# Reading an Interface, Change by Change: A Minibinder on a Bacterial Secreted Protein

The target is a secreted protein from Pseudomonadota.

Target sequence: MRHYKLLALAAMFLCGSSFASDVYFVCDTAKGTIKLDENNGVIRYTLSKDRKTEFNYESKGNDYSGFKYNHYSRFQTDYFNVSFVNTGYKYTIFSNYEDESESRGVSVTNLNSKKESVYDCKSVGIDRLSDLSAKLACDKDNALGCE

Starting binder sequence: DPALDLLMKAALGQADEEQQGQVKELQEGMTLDQRQALKMVFGEAAEEGAEKVDRDELRAMLEKVLRMQ

A model of the two together, with the target as the first chain:
Amino acid sequence: MRHYKLLALAAMFLCGSSFASDVYFVCDTAKGTIKLDENNGVIRYTLSKDRKTEFNYESKGNDYSGFKYNHYSRFQTDYFNVSFVNTGYKYTIFSNYEDESESRGVSVTNLNSKKESVYDCKSVGIDRLSDLSAKLACDKDNALGCE
Amino acid sequence: DPALDLLMKAALGQADEEQQGQVKELQEGMTLDQRQALKMVFGEAAEEGAEKVDRDELRAMLEKVLRMQ
Repeated sequence: MRHYKLLALAAMFLCGSSFASDVYFVCDTAKGTIKLDENNGVIRYTLSKDRKTEFNYESKGNDYSGFKYNHYSRFQTDYFNVSFVNTGYKYTIFSNYEDESESRGVSVTNLNSKKESVYDCKSVGIDRLSDLSAKLACDKDNALGCE
Repeated sequence: DPALDLLMKAALGQADEEQQGQVKELQEGMTLDQRQALKMVFGEAAEEGAEKVDRDELRAMLEKVLRMQ
């Protein structure tokens, strides 16, 4: 008799616990490990060094506000970008194929000075960046488009 | 616009060596977004060919690249 109550409570806790955790991008750079993941409908970018989070940025709401993607795939070129803007800097996580070569990393551009810092991946743990086209809004003002 | 005219010549394969050097200088001041967009535009123009490419469309695309700042 108490089995039904326990099972029902366990089922309700399992059903009510909608923790989804997905990892879209992980790589090591000269400045630390960058990670792009999702937990409970929030996408987060982190830069970590020596097990300390040095920087993070999280989406807002349930529509992934703040993050956008761009994709171009023609003529032996494949560019996939995920970007956000934080306090006057644009962060672009990129997964690129061009000239028979792949490159991955993050670019950080000061939007006032236009100075850019590029941190290439030295090693790549995970690259599912392209999965985000199903979730993020495309930046239609970007010349790369949405392809 | 001198930058735009330079990029038009480069996209059409009409830039001489000095102008190609000027394109490299211009690219050094570009962001990742601009460099990727420029590679896209150059690739599309090269595939179409200088005689077939719509010059007004090419110019509009290159203006968009320069404006991405």

Every structure and every binding effect below is computed from models, and none has been tested at the bench.

## Helix 4, the loop at 31 and the middle of helix 3

Might the M61R variant, changed in the binder's helix 4, be expected to bind the target more poorly than the starting design?

Prediction: No; it should bind better. Neither M61 nor R61 holds a lasting contact with the target, and elsewhere the binder's E44 loses its salt bridge to the target's R74. The contacts therefore don't explain the gain. R61 is carried forward in the best design so far.

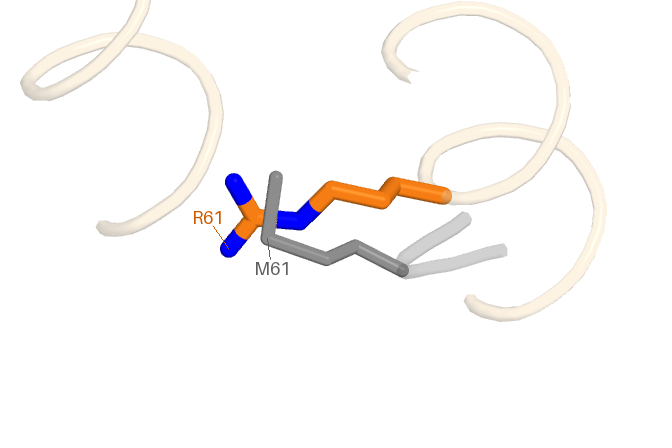
M61R in close-up, with the old side chain gray and the new one orange; the target would be blue, but none of its residues is close enough to be drawn. Only one of the repeated predictions is pictured each time, with dashes for its possible hydrogen bonds; only those that persist from model to model count as bonds in the text.

Sort T31N plus E44W, made together, into one of three bins: stronger binder, weaker binder, or no change.

Prediction: Weaker binder, by a wide margin. T31, in the loop before helix 3, lightly touches the target's T109, K114 and E116. E44, in helix 3, hydrogen-bonds to Y72 and rests against F75. With both changes, the model finds no placement it can trust. Tryptophan replaces a charged side chain with a large aromatic one, which may cost the Y72 bond, but the pair doesn't show which change does the harm. The best design so far keeps T31 and E44.

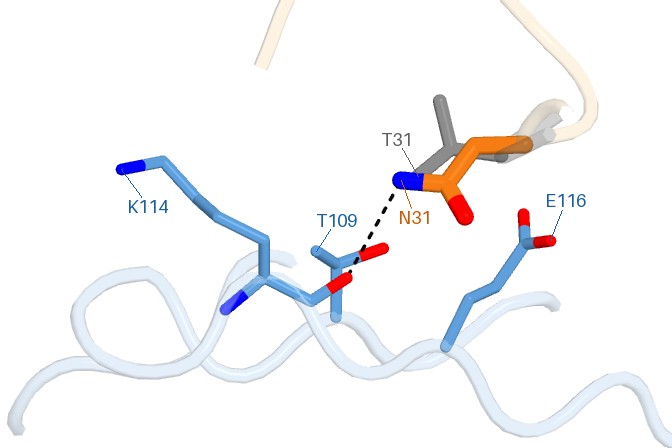
T31N beside the target's T109, K114 and E116.

Say what G43H, in helix 3, does to the interaction with the target.

Prediction: It loosens the interaction badly. The contacts alone wouldn't suggest this. G43 only grazes the target's F75, whereas H43 rests on T77, and E44 regains its salt bridge to R74. In exchange, E44 leaves F75, and K39 trades a salt bridge with D99 for one with E98. The reason for so large a loss stays open. G43 remains.

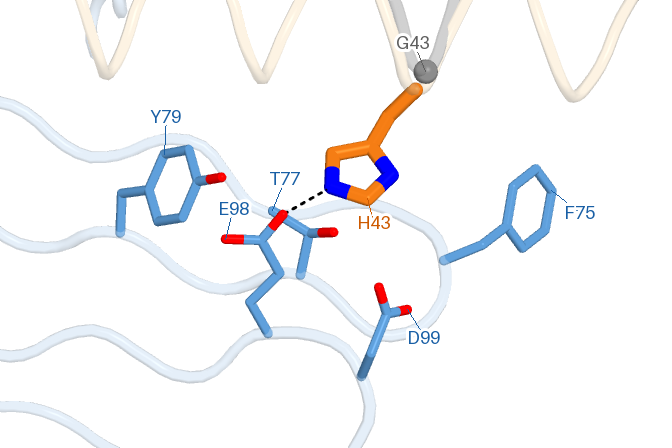
G43H beside the target's F75, T77, Y79, E98 and D99.

I'm curious, and would appreciate your insight, about whether M40S together with M68Q leaves the target bound more firmly than the best design so far does.

Prediction: No, about as firmly. In helix 3, M40 touches the target's Y72, A143 and L144; the smaller S40 keeps only Y72. Near the binder's end, M68 merely brushes K114, while Q68 sits against N142 and hydrogen-bonds to the backbone of A143. The new contacts at 68 may offset those lost at 40. Neither change is kept.

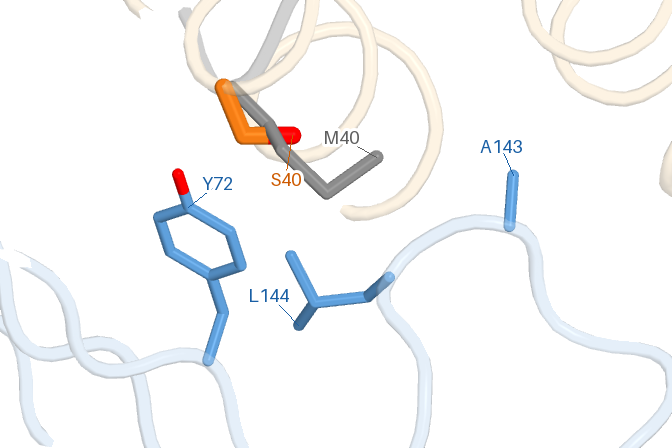
M40S beside the target's Y72, A143 and L144.

## Along helix 3, with the chain end

Could you kindly advise me whether L32D, at the start of helix 3, weakens or strengthens the grip of this binder on the target?

Prediction: It weakens it greatly. L32 lies against the target's T92, F94 and S107, and its backbone hydrogen-bonds to E116. With D32, the modeled binder has no dependable placement at all. This change is made alone, so the loss belongs to it. A likely reason is that a charged side chain is a poor partner for the greasy ring of F94. L32 stays.

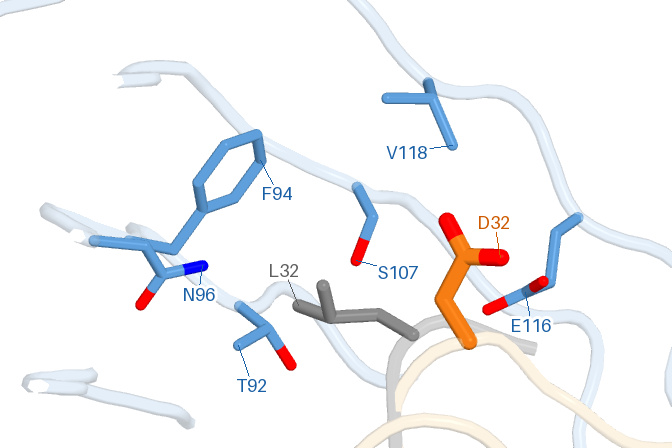
L32D beside the target's T92, F94, N96, S107, E116 and V118.

If E44Y were made, would binding to the target suffer?

Prediction: Yes, binding would suffer severely. E44 hydrogen-bonds to the target's Y72 and touches F75; Y44 makes no lasting contact with the target. Here the change stands alone, so position 44 itself matters. The bulkier aromatic side chain seems unable to take over the glutamate's role. E44 stays.

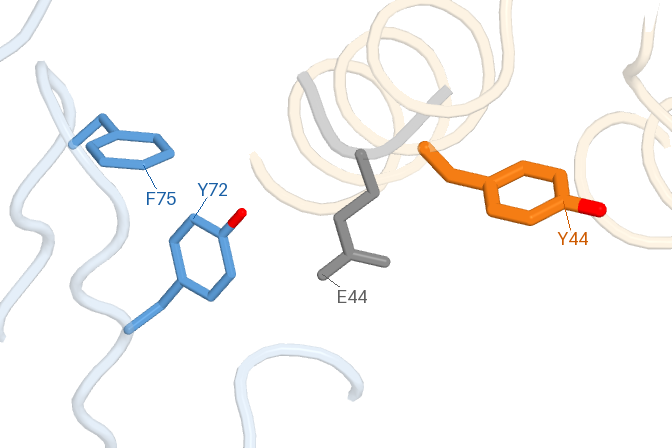
E44Y beside the target's Y72 and F75.

Might the variant with Q36S and Q69G be expected to bind the target more poorly?

Prediction: No; binding should be similar. In helix 3, Q36 touches the target's Y79 and L144 and hydrogen-bonds to N81 and N96, while S36 keeps only Y79. At the chain end, Q69 rests on K114, and G69 hydrogen-bonds to it through its backbone. Elsewhere, D33 gives up its salt bridge to K90 for a hydrogen bond to N81, and A37 reaches L144. These gains may balance the losses. Q36 and Q69 are retained.

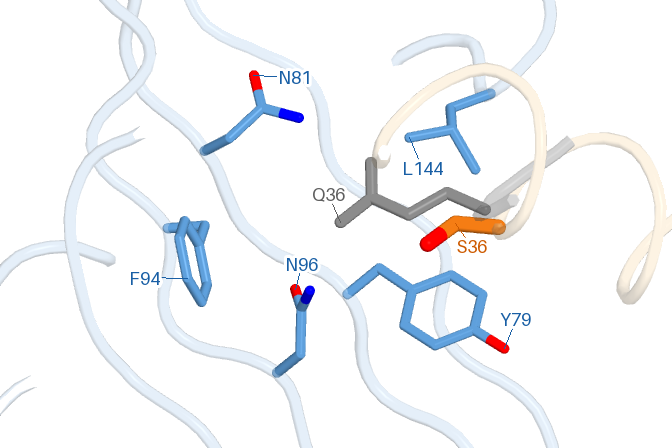
Q36S beside the target's Y79, N81, F94, N96 and L144.

Sort M40Y plus G43F, both in helix 3, into one of three bins: stronger binder, weaker binder, or no change.

Prediction: Weaker binder, and by a lot. M40 lies against the target's Y72, A143 and L144, and G43 just grazes F75. Once both become aromatic, the model can't seat the binder reliably. The added bulk may be too much for this stretch, though the pair can't say which ring is to blame. M40 and G43 stay.

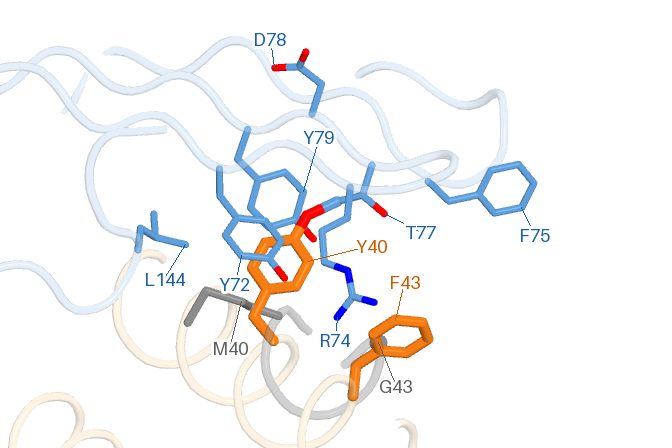
M40Y and G43F beside the target's Y72, R74, F75, T77, D78, Y79 and L144.

Say what Q36E does to the interaction with the target.

Prediction: It loosens the interaction. E36 keeps its contact with the target's Y79 and its hydrogen bond to N96, but loses L144 and the bond to N81. Nearby, A37 gains A143 and L144, while L32 loses T92 and S107. Q36E is a single change, so the result is its own. The added negative charge probably suits these neutral asparagines less well than glutamine does. Q36 stays.

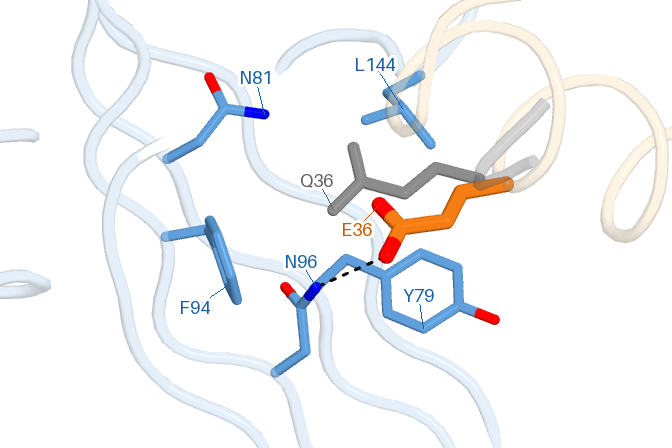
Q36E beside the target's Y79, N81, F94, N96 and L144.

I'm curious, and would appreciate your insight, about whether D33Q combined with G43H leaves the target bound more firmly than the best design so far does.

Prediction: Yes, more firmly. In helix 3, D33 has a salt bridge with the target's K90; Q33 instead touches T92 and hydrogen-bonds to S107. H43 only grazes R74. K64 also gains a hydrogen bond to the backbone of K140, although R35 loses its salt bridge to E116. G43H alone is predicted to be harmful, so the gain appears to depend on D33Q being present, but D33Q isn't tested by itself. Q33 and H43 join R61 in the best design so far.

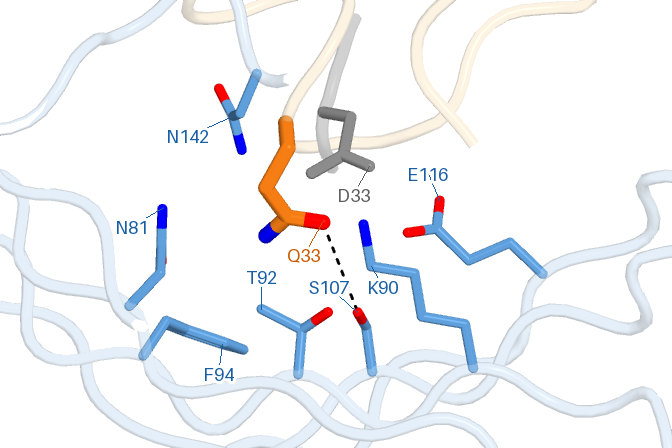
D33Q beside the target's N81, K90, T92, F94, S107, E116 and N142.

## Helix 4 and its neighbors in helix 3

Could you kindly advise me whether R61E with M68F weakens or strengthens the grip of this binder on the target?

Prediction: It weakens it greatly. R61 now lightly touches the target's A143, and E61 doesn't. M68 lies against N142 and A143, and F68 keeps only N142. New hydrogen bonds from Q33 to K90 and from Q36 to N81 don't rescue the design. R61E reverses a charge and M68F adds an aromatic ring; either could be at fault. R61 and M68 are kept.

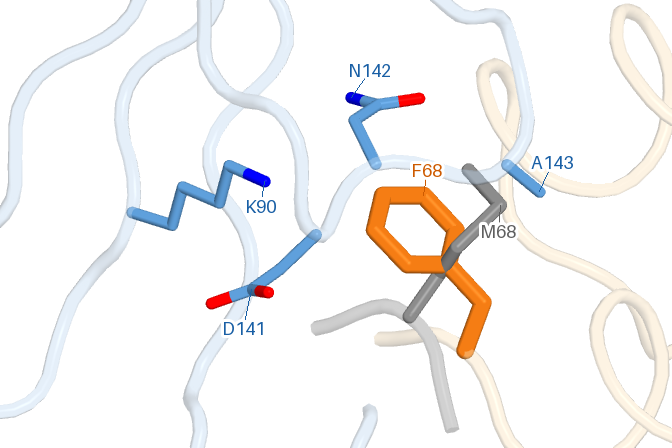
M68F beside the target's K90, D141, N142 and A143.

If Q33F and E44F were made together, would binding to the target suffer?

Prediction: Yes, binding would suffer. Q33 loses its contact with the target's T92 and its hydrogen bond to S107, and F33 turns to N142 and L144. E44 gives up its hydrogen bond to Y72 and its salt bridge to R74, and F44 puts nothing lasting in their place. Phenylalanine can't form side-chain hydrogen bonds, which likely contributes, but the two changes aren't separated. Q33 and E44 stay.

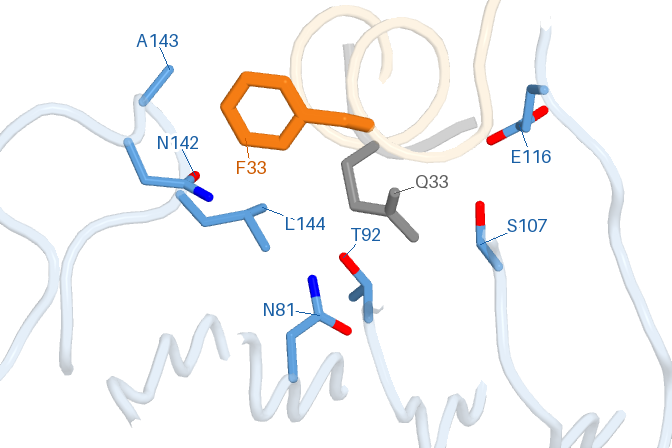
Q33F beside the target's N81, T92, S107, E116, N142, A143 and L144.

Might the variant with L32S and V65R be expected to bind the target more poorly?

Prediction: Yes, poorer binding is expected. S32 keeps the backbone hydrogen bond to the target's E116 and adds another bond to that residue, but loses F94. In helix 4, V65 only skims A143, while R65 rests firmly on it. Since contacts are gained at both sites, the lost greasy contact with F94 may be what counts, though the pair leaves this unproven. L32 and V65 remain.

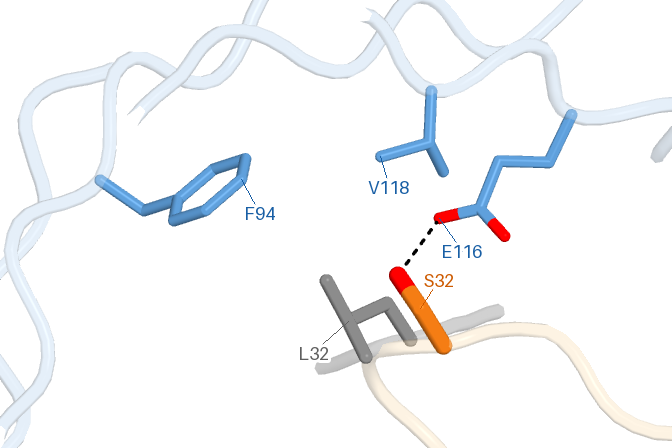
L32S beside the target's F94, E116 and V118.

Sort E44W plus K64Q into one of three bins: stronger binder, weaker binder, or no change.

Prediction: Weaker binder. E44's hydrogen bond to the target's Y72 and salt bridge to R74 vanish, and W44 finds no lasting partner. In helix 4, K64 hydrogen-bonds to the backbone of K140 and lies against D141 and A143; Q64 does neither. The whole binder also moves on the target. Losing K64's positive charge beside D141 may hurt, but E44W changes at the same time. E44 and K64 stay.

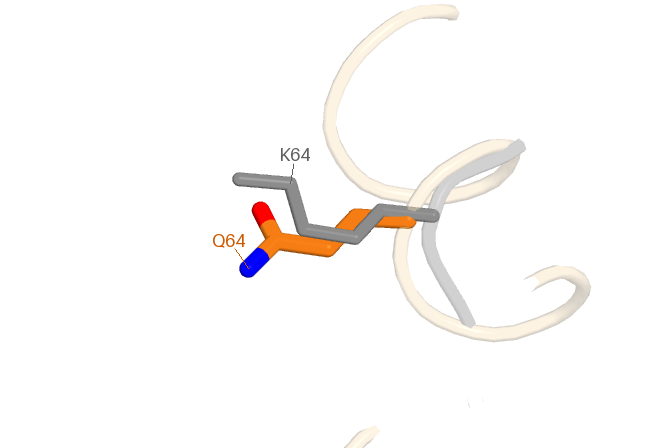
K64Q, with the old binder laid onto the new pose; no target residue is close enough to be drawn.

Say what M30Y with V65L does to the interaction with the target.

Prediction: It loosens the interaction badly. M30, in the loop before helix 3, and its replacement Y30 both merely graze the target's E116. L65 loses V65's faint touch on A143. The larger losses lie elsewhere: A37 leaves L144, and K64 loses its hydrogen bond to the backbone of K140. Why these changes would disturb those sites isn't clear from the contacts. M30 and V65 are retained.

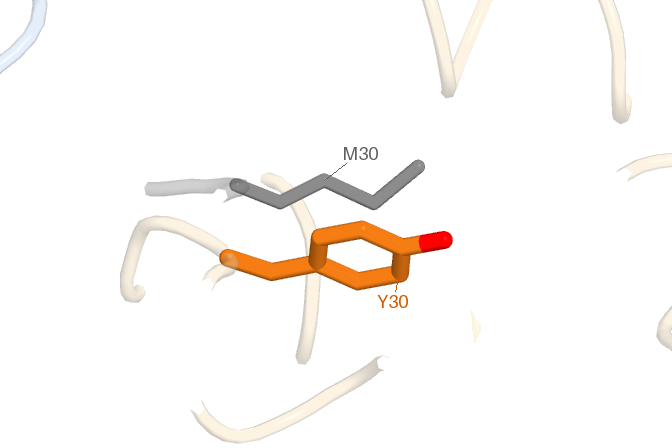
M30Y in close-up, with no target residue close enough to be drawn.

## The start of helix 3 and the surrounding segments

I'm curious, and would appreciate your insight, about whether L32H combined with A37W leaves the target bound more firmly than the best design so far does.

Prediction: No, far less firmly. L32 touches the target's F94 and hydrogen-bonds to E116 through its backbone, while A37, further along helix 3, lies against L144. After both changes, no trustworthy placement emerges. Tryptophan is far larger than alanine and may not fit so near the target, but L32H could be equally responsible. L32 and A37 stay.

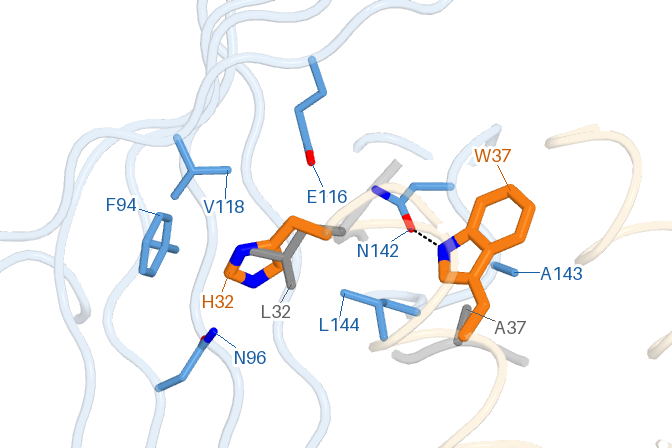
L32H and A37W beside the target's F94, N96, E116, V118, N142, A143 and L144.

Could you kindly advise me whether T31K with V65E weakens or strengthens the grip of this binder on the target?

Prediction: It weakens it greatly. K31 looks good locally: it keeps T31's contact with the target's E116 and adds a hydrogen bond to the backbone of K114. E65, however, loses the slight touch on A143, and the binder shifts. Q33 leaves T92, A37 leaves L144, and E44 loses its hydrogen bond to Y72. Those losses may outweigh the local gain, with neither change singled out. T31 and V65 stay.

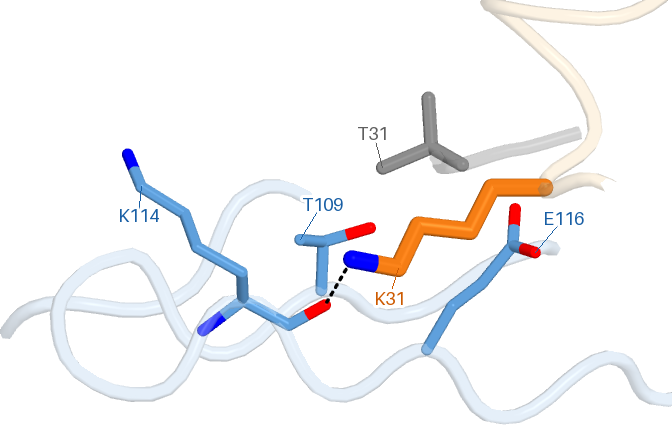
T31K beside the target's T109, K114 and E116.

If Q27M and L32I were made, would binding to the target suffer?

Prediction: No, binding would actually improve. M27, in helix 2, makes no lasting contact with the target, and neither did Q27. I32 keeps F94 and the backbone hydrogen bond to E116, and adds contacts with the side chains of E116 and V118. Q33 also bonds to K90, Q36 to N81, and E47 touches F75. The extra greasy contact at 32 is a plausible reason, though a contribution from M27 can't be excluded. Both changes are carried forward.

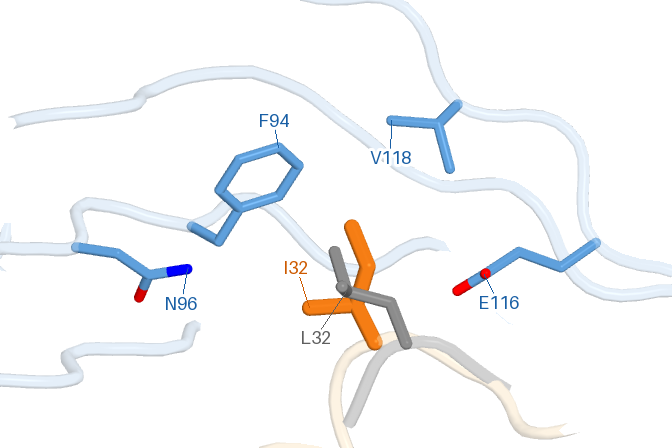
L32I beside the target's F94, N96, E116 and V118.

Might the G29E variant, changed in helix 2, be expected to bind the target more poorly?

Prediction: No; binding should be similar. Neither G29 nor E29 has a lasting contact with the target, which fits the lack of effect. G29 is kept.

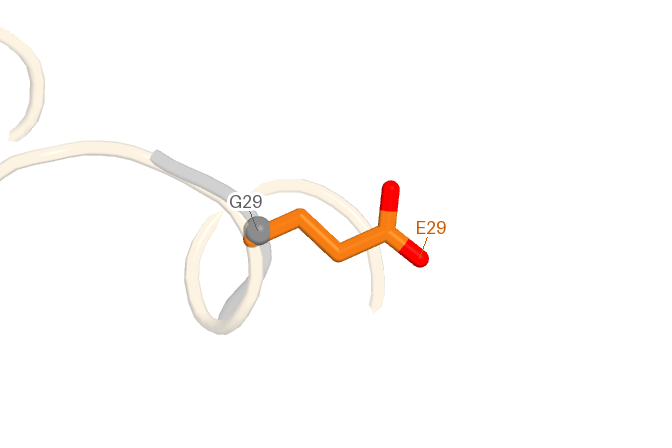
G29E in close-up, with no target residue close enough to be drawn.

## The finished interface

The best design overall is the one carrying Q27M, L32I, D33Q, G43H and M61R. It is predicted to bind far better than the starting design, and its modeled interface is a confident one.

Final binder sequence: DPALDLLMKAALGQADEEQQGQVKELMEGMTIQQRQALKMVFHEAAEEGAEKVDRDELRARLEKVLRMQ

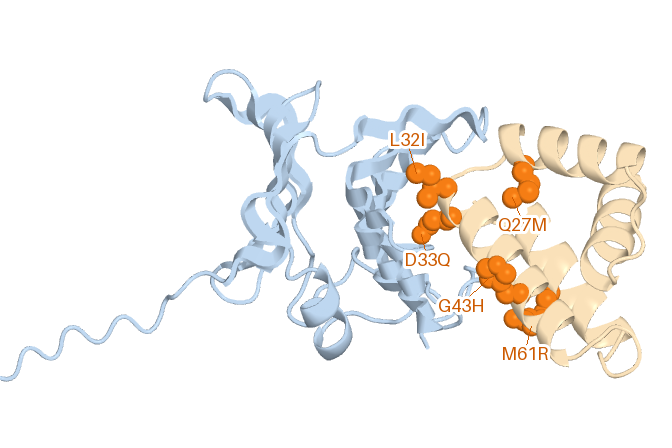
The whole final complex, with the target pale blue, the binder pale orange, and the side chains that differ from the start shown as orange spheres.

## What this target wants from a binder

The predictions favor a binder that lays helix 3 across the target's strands, with helix 4 and the chain end reaching the loop from K140 to L144.

Position 32 calls for a greasy, uncharged side chain against F94 and V118. Leucine serves and isoleucine appears in a better design, while aspartate alone is very damaging; serine and histidine also accompany losses, but only in pairs.

Position 44 favors glutamate, which hydrogen-bonds to Y72. Tyrosine fails there on its own, and tryptophan and phenylalanine appear only in weaker designs. Position 36 favors a neutral polar side chain near Y79, N81 and N96: glutamate alone weakens binding, whereas serine, paired with Q69G, holds steady.

At 33, glutamine reaches T92 and K90 in the final model, though its benefit is seen only alongside H43. That histidine depends on its setting, since it is harmful without Q33. At 61, arginine helps for reasons the contacts don't reveal.

Other lessons are more tentative. Methionine at 40 touches Y72 and L144, small A37 fits beside A143 and L144, and K64 sits well near K140 and D141, but replacements at these positions come only in pairs. The predictions advise against charge at 32, aromatic rings at 44 and negative charge at 36, and suggest caution with added bulk at 37, 40 and 43.